Side-chain changes in a minibinder against 4-hydroxy 2-oxovalerate aldolase

A phenylalanine, last but one in the chain, marked the site studied on 4-hydroxy 2-oxovalerate aldolase from Pseudomonadota, together with the amino-terminal strand and nearby helices. An 83-residue minibinder was altered in steps, each made on the running best. All structures and outcomes were computed, and none was checked by experiment.

Target sequence: MLKHLDVTLRDGGYRNQFSFPLEYIIEHIKNLTKARVEYIEIGYRKGSFKPMANIGLTGLCSNDYVKSLRNAVPDAKLVIIAHPHNITQTDIRELKALGISLLRLCLNKNDVESTFALCRYASSLGLCVSINITRVSQIDVNYLRRIAMKAVNCGVDIFI

Starting binder: GRRRRRYRDLYASVQVSPDPGGEVFVHTTIMFKDPESLPDPSDLFEPFVRRIVEAALEVLADGDGDVEVVLDPDGRPFRRRFR

Backbone model:
């Protein structure tokens, strides 16, 4: 079964400091939803890995931004990605309450346990959560297997 | 209008994420060559997105990773392999 996740608003945001106008974002989501794209990633909660000056809407995903999208595109499955060092349990509670369909957590390779602690918390609230691993081809396969086993035991719904 | 030429500034990065449960996740990033020229969202209509999905399925059949899909002015995809 094929599941489609569009990540344009986050991944493409590096090109424009995450500065998509809100009206653009809403139309983008509406068009993708009409085209039956299942999941639409709306940005980073509280920033990319390193801080960025003058960061736009899709680099922060403030409560107001998420609420605006929830109201404007009630049928869309909205996805947020975050780095564990940028967010807390409070962010996870707020995102669940705002109706986010999936939280993607970037694996903090220097503190794997903090990543999985946030995964367990999100799962305990009933929020679907995934682990995102960058440069996976450069990682020892036995280490990757151990991470995948931990993800399953933490209630991770999707491993990417 | 010159709306068809805007498709030549778009491409998709496709990444495959295999799942032991038999699901396959396809990630797409719709890219534009000029970061100061956002593509018109109305150009993201269903036939264009469907062609991107079709290209992603071809990559999956070949077992490749990321692929760059560049649409010509008539909306026909061509595939450029990218790591």
């Amino acid at each position: 079964m094929l599941k489609h996740l569009d990540v344009t608003l986050r991944d493409g945001g590096y090109r424009n400091q995450f500065s998509f106008p809100l009206e653009y974002i809403i139309e983008h989501i509406k068009n993708l939803t009409k085209a039956r794209v299942e999941y639409i990633e709306i940005g980073y909660r509280k920033g990319s890995f390193k801080p960025m000056a003058n960061i736009g809407l899709t680099g922060l995903c403030s409560n107001d931004y998420v609420k605006s999208l929830r109201n404007a595109v009630p049928d869309a499955k909205l996805v947020i990605i975050a780095h564990p060092h940028n967010i807390t349990q409070t962010d996870i509670r707020e995102l669940k309450a705002l109706g986010i369909s999936l939280l993607r957590l970037c694996l903090n390779k220097n503190d794997v346990e903090s990543t999985f602690a946030l995964c367990r918390y999100a799962s305990s609230l009933g929020l679907c959560v995934s682990i995102n691993i960058t440069r996976v081809s450069q990682i020892d396969v036995n280490y990757l297997r151990r991470i995948a086993m931990k993800a399953v035991n933490c209630g991770v719904d999707i491993f990417i | 209008g010159r709306r068809r030429r805007r498709y030549r500034d778009l491409y998709a990065s496709v990444q495959v994420s295999p799942d032991p449960g038999g699901e396959v996740f396809v990630h797409t990033t719709i890219m534009f060559k000029d970061p100061e020229s956002l593509p018109d969202p109305s150009d993201l209509f269903e036939p264009f997105v469907r062609r991107i999905v079709e290209a992603a399925l071809e990559v999956l059949a070949d077992g490749d990773g990321d692929v760059e899909v560049v649409l010509d002015p008539d909306g026909r995809p061509f595939r450029r392999r990218f790591r």

1. Changing glutamate 23 and leucine 38 to isoleucine was expected to hurt. These positions lay in the binder's second strand and a loop, respectively. Neither the start nor the variant could be placed reliably on the target, so contacts offered no explanation.

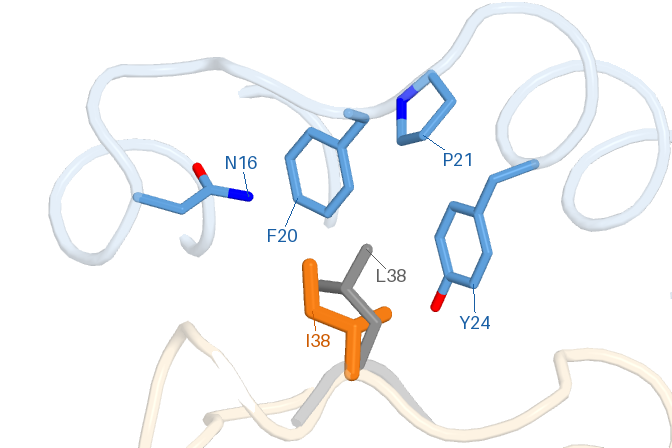
Leucine 38 to isoleucine is shown with the old side chain gray, the new one orange, and target Asn16, Phe20, Pro21 and Tyr24 blue. Dashes in these pictures mark polar contacts in a single prediction; some don't hold up in repeat predictions, and the text doesn't count them.

2. Phenylalanine 25 to aspartate, isoleucine 30 to serine, leucine 38 to valine and leucine 60 to serine were together predicted to be harmful. They removed hydrophobic bulk from the second strand, a loop and the helix, but the binding position remained uncertain.

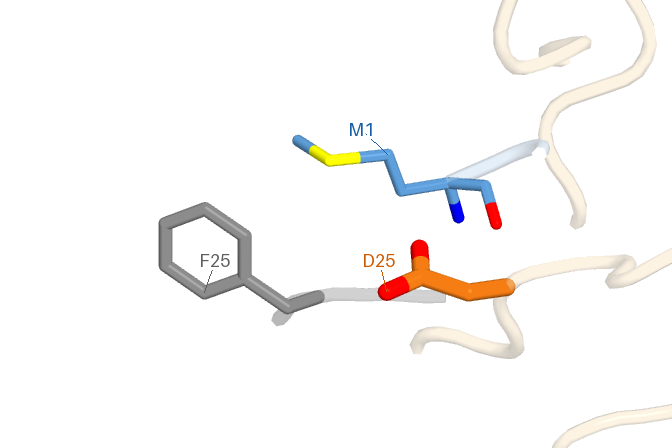
Phenylalanine 25 to aspartate appears near target Met1, with the old binder superposed on the new pose.

3. With phenylalanine 25 to aspartate and proline 41 to glutamate, the binder was predicted to bind more weakly. Both introduced negative charge, though again no dependable complex showed why the pair fared poorly. The start remained the running best.

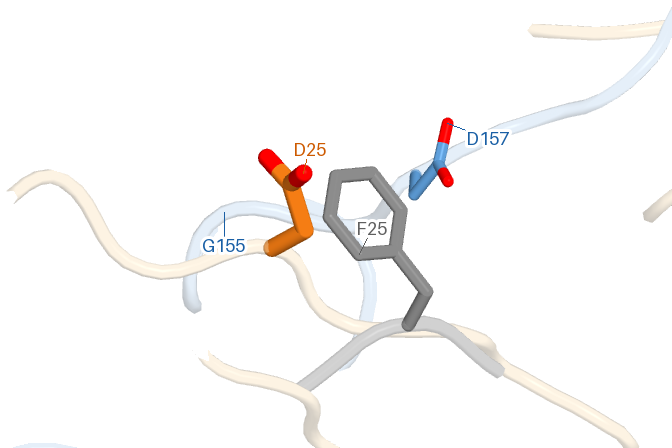
Phenylalanine 25 to aspartate appears near target Gly155 and Asp157, with the old binder superposed on the new pose.

4. Arginine 8 to glutamate, aspartate 19 to arginine, valine 24 to isoleucine and threonine 28 to serine improved the modelled interface and were carried forward. A credible complex emerged, in which binder Ile24 and Ser28 made backbone hydrogen bonds along the target's amino-terminal strand. Ser28 also hydrogen-bonded to target His4 and Asp6. From the binder's first strand, Arg19 lay against target Phe159 and formed a salt bridge with target Asp157, which the former aspartate might have repelled. Binder Glu8 made no lasting contact. No single change could be credited.

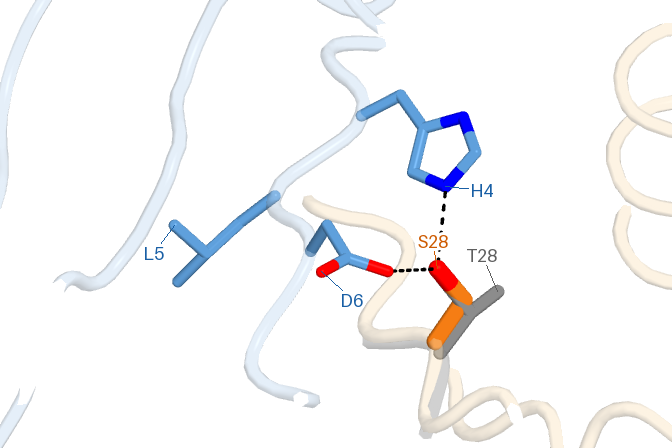
Threonine 28 to serine is shown beside target His4, Leu5 and Asp6.

5. Glutamate 23 to aspartate with valine 26 to isoleucine was predicted to be harmless, but was not kept. The shorter Asp23 preserved a salt bridge to target Lys3 while losing the packing against it. Ile26, like valine, rested on target Leu2 and His4, and binder Ile24 gained contact with that leucine.

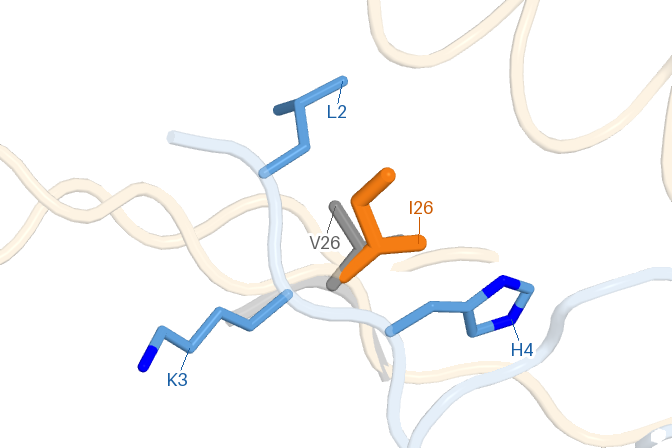
Valine 26 to isoleucine is shown beside target Leu2, Lys3 and His4.

6. Valine 26 to isoleucine, now with methionine 31 to leucine, was expected to help, giving a new running best. Ile26 and Ile24 packed as in step 5, while Leu31, in a binder loop, lost methionine's glancing contact with target Arg15. The difference between the steps presumably arose from Leu31 or from retaining Glu23.

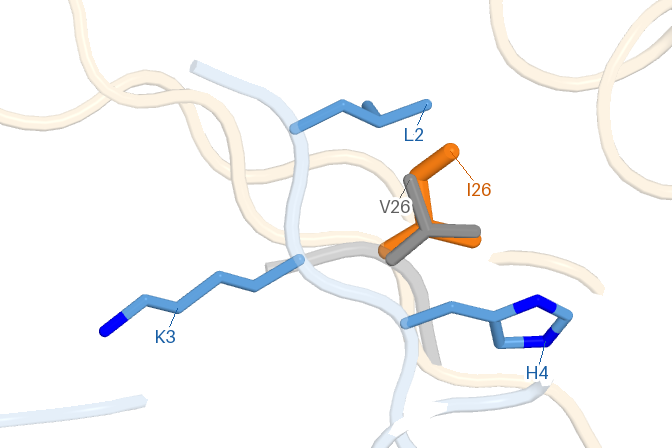
Target Leu2, Lys3 and His4 are drawn around the change of valine 26 to isoleucine.

7. Phenylalanine 45 to threonine gave a binder predicted to bind more tightly, and was retained. Both side chains at this loop position only grazed target Ala35, and binder Arg19 lost a hydrogen bond to the backbone of target Ile158. The contacts did not account for the gain.

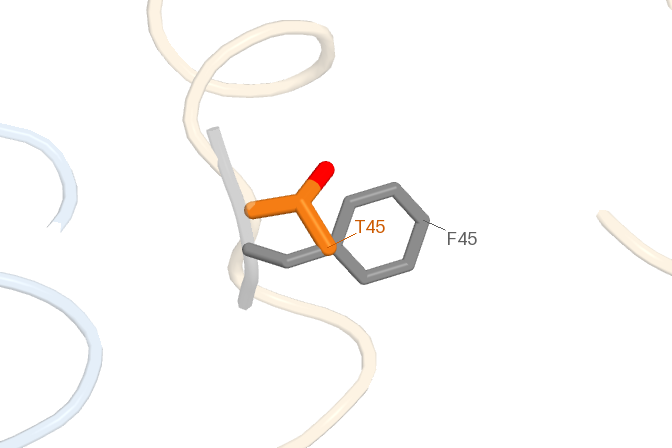
Phenylalanine 45 to threonine is shown with no target residue near enough to draw.

8. The changes of serine 28 to aspartate and isoleucine 30 to serine made the modelled interface deteriorate sharply. Asp28 lost serine's hydrogen bonds, including the backbone pairing, and brought its negative charge close to target Asp11. Ser30 gave up the packing and hydrogen bond at target Thr8, and binder Thr29 let go of target Asp11. Repulsion and lost bulk may both have loosened this end of the strand.

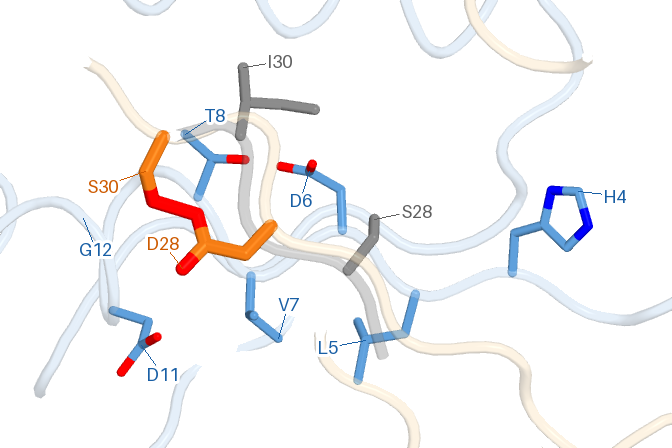
Serine 28 to aspartate and isoleucine 30 to serine appear along target His4 to Thr8, Asp11 and Gly12.

9. Arginine 19 to phenylalanine and leucine 44 to lysine were expected to hurt badly. Phe19 held neither Asp157 nor Phe159 of the target, and the salt bridge was gone. In a binder loop, Lys44 lost leucine's contacts with target His28 and Leu32, a patch probably better suited to an uncharged side chain. Either loss could have dominated.

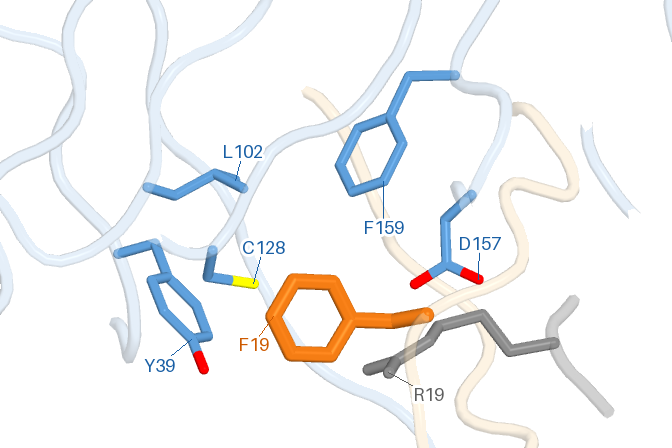
Arginine 19 to phenylalanine appears near target Asp157 and Phe159, with the old binder superposed on the new pose.

10. Tyrosine 11 to glutamate and phenylalanine 32 to isoleucine were predicted to be helpful, and both entered the running best. Binder position 11 had no persistent contact before or after. Ile32 stayed against target Gly12 and Arg15 but no longer reached Asn16 or Phe20. Binder Ile24 also left target Leu2, and binder Ser28 lost its bond to target Asp6. These losses left the improvement unexplained.

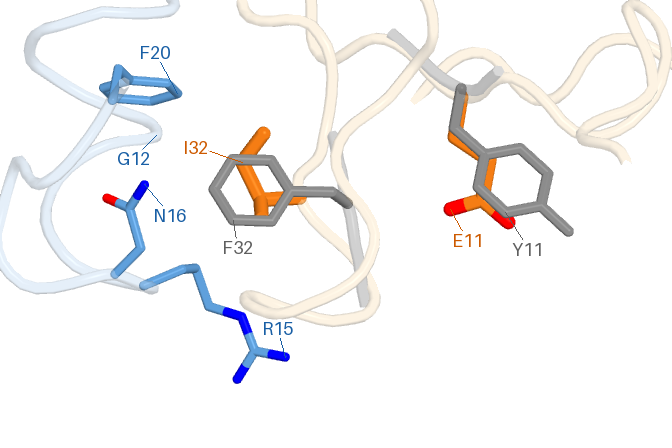
Phenylalanine 32 to isoleucine and tyrosine 11 to glutamate are shown with target Gly12, Arg15, Asn16 and Phe20.

11. Leucine 57 to arginine left predicted binding about the same and was not adopted. This helix position lost its contact with target Leu2, which suggested that the contact was dispensable.

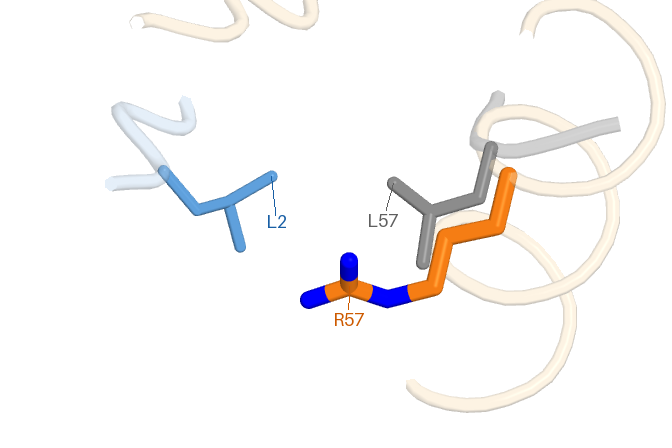
Leucine 57 to arginine is shown beside target Leu2.

12. Glutamate 46 to arginine was predicted to be harmless, and the running best stood. Arg46, in the binder's helix, packed against target Ala35 and Arg36, replacing a salt bridge to the latter with close like charges. Added packing and recovered contacts with target Leu2 and Asp6 may have offset the cost.

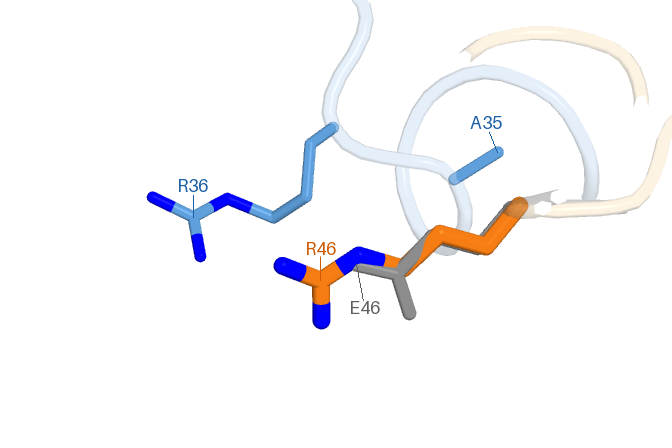
Glutamate 46 to arginine is shown beside target Ala35 and Arg36.

13. After glutamate 23 was changed to aspartate and proline 35 to leucine, the binder was predicted to bind more weakly. Asp23 traded packing against target Met1 and Lys3 for a hydrogen bond to the Met1 backbone. Leu35 touched target Asn16 but not Arg15. Since aspartate had been tolerated in step 5, losing the loop's rigid proline seemed the likelier cause, although neither change was isolated.

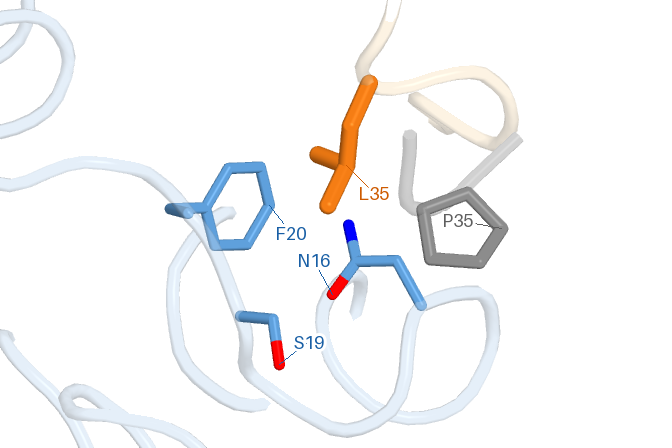
Proline 35 to leucine appears near target Asn16, Ser19 and Phe20, with the old binder superposed on the new pose.

14. Isoleucine 30 to leucine, proline 41 to alanine, valine 49 to threonine and isoleucine 52 to valine were predicted to be very harmful. Leu30 and Val52 kept their respective contacts with target Thr8 and His4, whereas Ala41 lost target His28. Thr49 set a polar group beside target Ala35 and Val37, bonding to the alanine's backbone. Other binder residues lost packing against target Met1, Leu2 and Ala35, so several small defects may have accumulated.

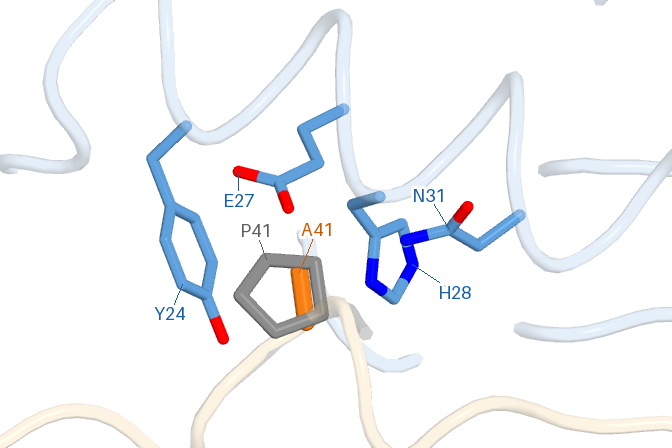
Proline 41 to alanine is shown beside target Tyr24, Glu27, His28 and Asn31.

15. Leucine 44 to tyrosine with isoleucine 52 to methionine was expected neither to help nor to hurt, and was set aside. Tyr44 still covered target His28 and Leu32, reached Asn31 and hydrogen-bonded to Tyr24, while Met52 remained on target His4. Binder Pro41 exchanged its hydrogen bond to target Asn31 for packing. Both changed positions appeared to accept other large, uncharged residues.

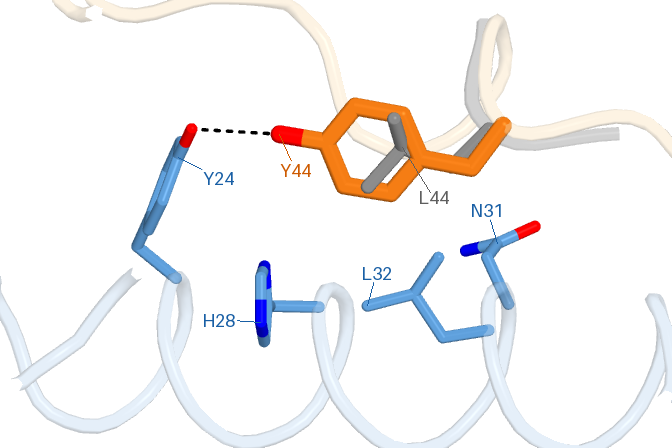
Leucine 44 to tyrosine is shown beside target Tyr24, His28, Asn31 and Leu32.

16. With phenylalanine 25 to valine and glutamate 36 to leucine, the modelled interface deteriorated greatly, and the binder could no longer be placed with confidence. Phe25 had lain against target Lys3 and Phe159, whereas Glu36 had no stable partner on the target. Loss of the aromatic ring was therefore the more plausible cause, though an unproven one.

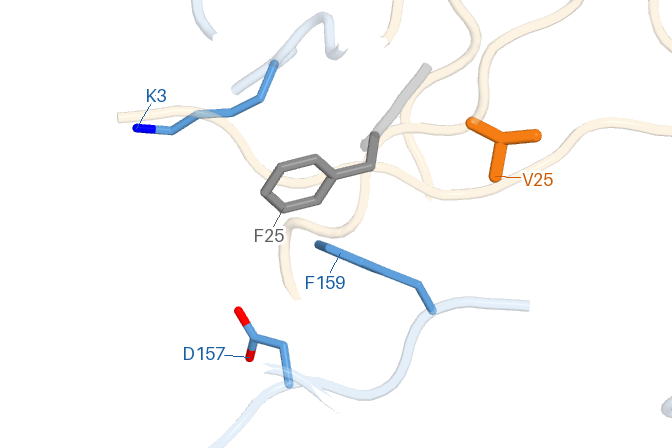
Phenylalanine 25 to valine appears near target Lys3, Asp157 and Phe159, with the variant superposed on the earlier pose.

The best design overall came from step 10 and was predicted to bind far more tightly than the start: GRRRRRYEDLEASVQVSPRPGGEIFIHSTILIKDPESLPDPSDLTEPFVRRIVEAALEVLADGDGDVEVVLDPDGRPFRRRFR

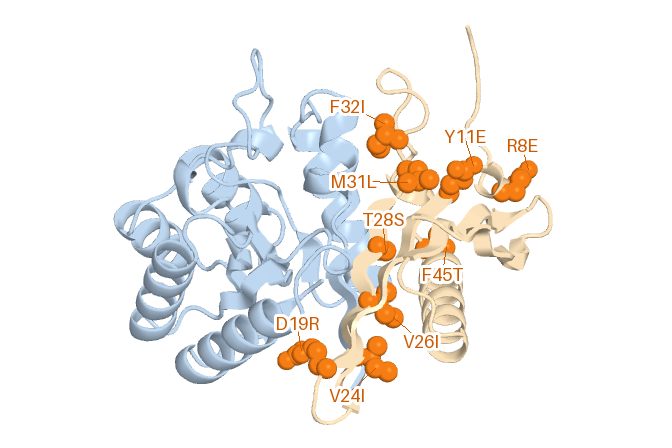
The whole final complex is shown with the target pale blue, the binder pale orange and side chains differing from the start as orange spheres.

The predictions favored a binder whose residues 24 to 30 paired with the target's amino-terminal stretch. This binder strand was best served by an aromatic residue at 25, branched hydrophobic residues at 24, 26 and 30, and small hydroxyl-bearing ones at 28 and 29, with Arg19 nearby to meet target Asp157 and Phe159. Binder Ile32 and Pro35 covered target Arg15, while binder Pro41, a large uncharged residue at 44 and the nonpolar Val49 lined the target from Tyr24 to Val37. Threonine was preferred to phenylalanine at binder position 45, and positions 46 and 57 tolerated arginine. On the evidence of combined changes only, the predictions disfavored an acid at binder position 28, lysine at 44, and the loss of binder Arg19, Phe25, Ile30, Pro35 or Pro41.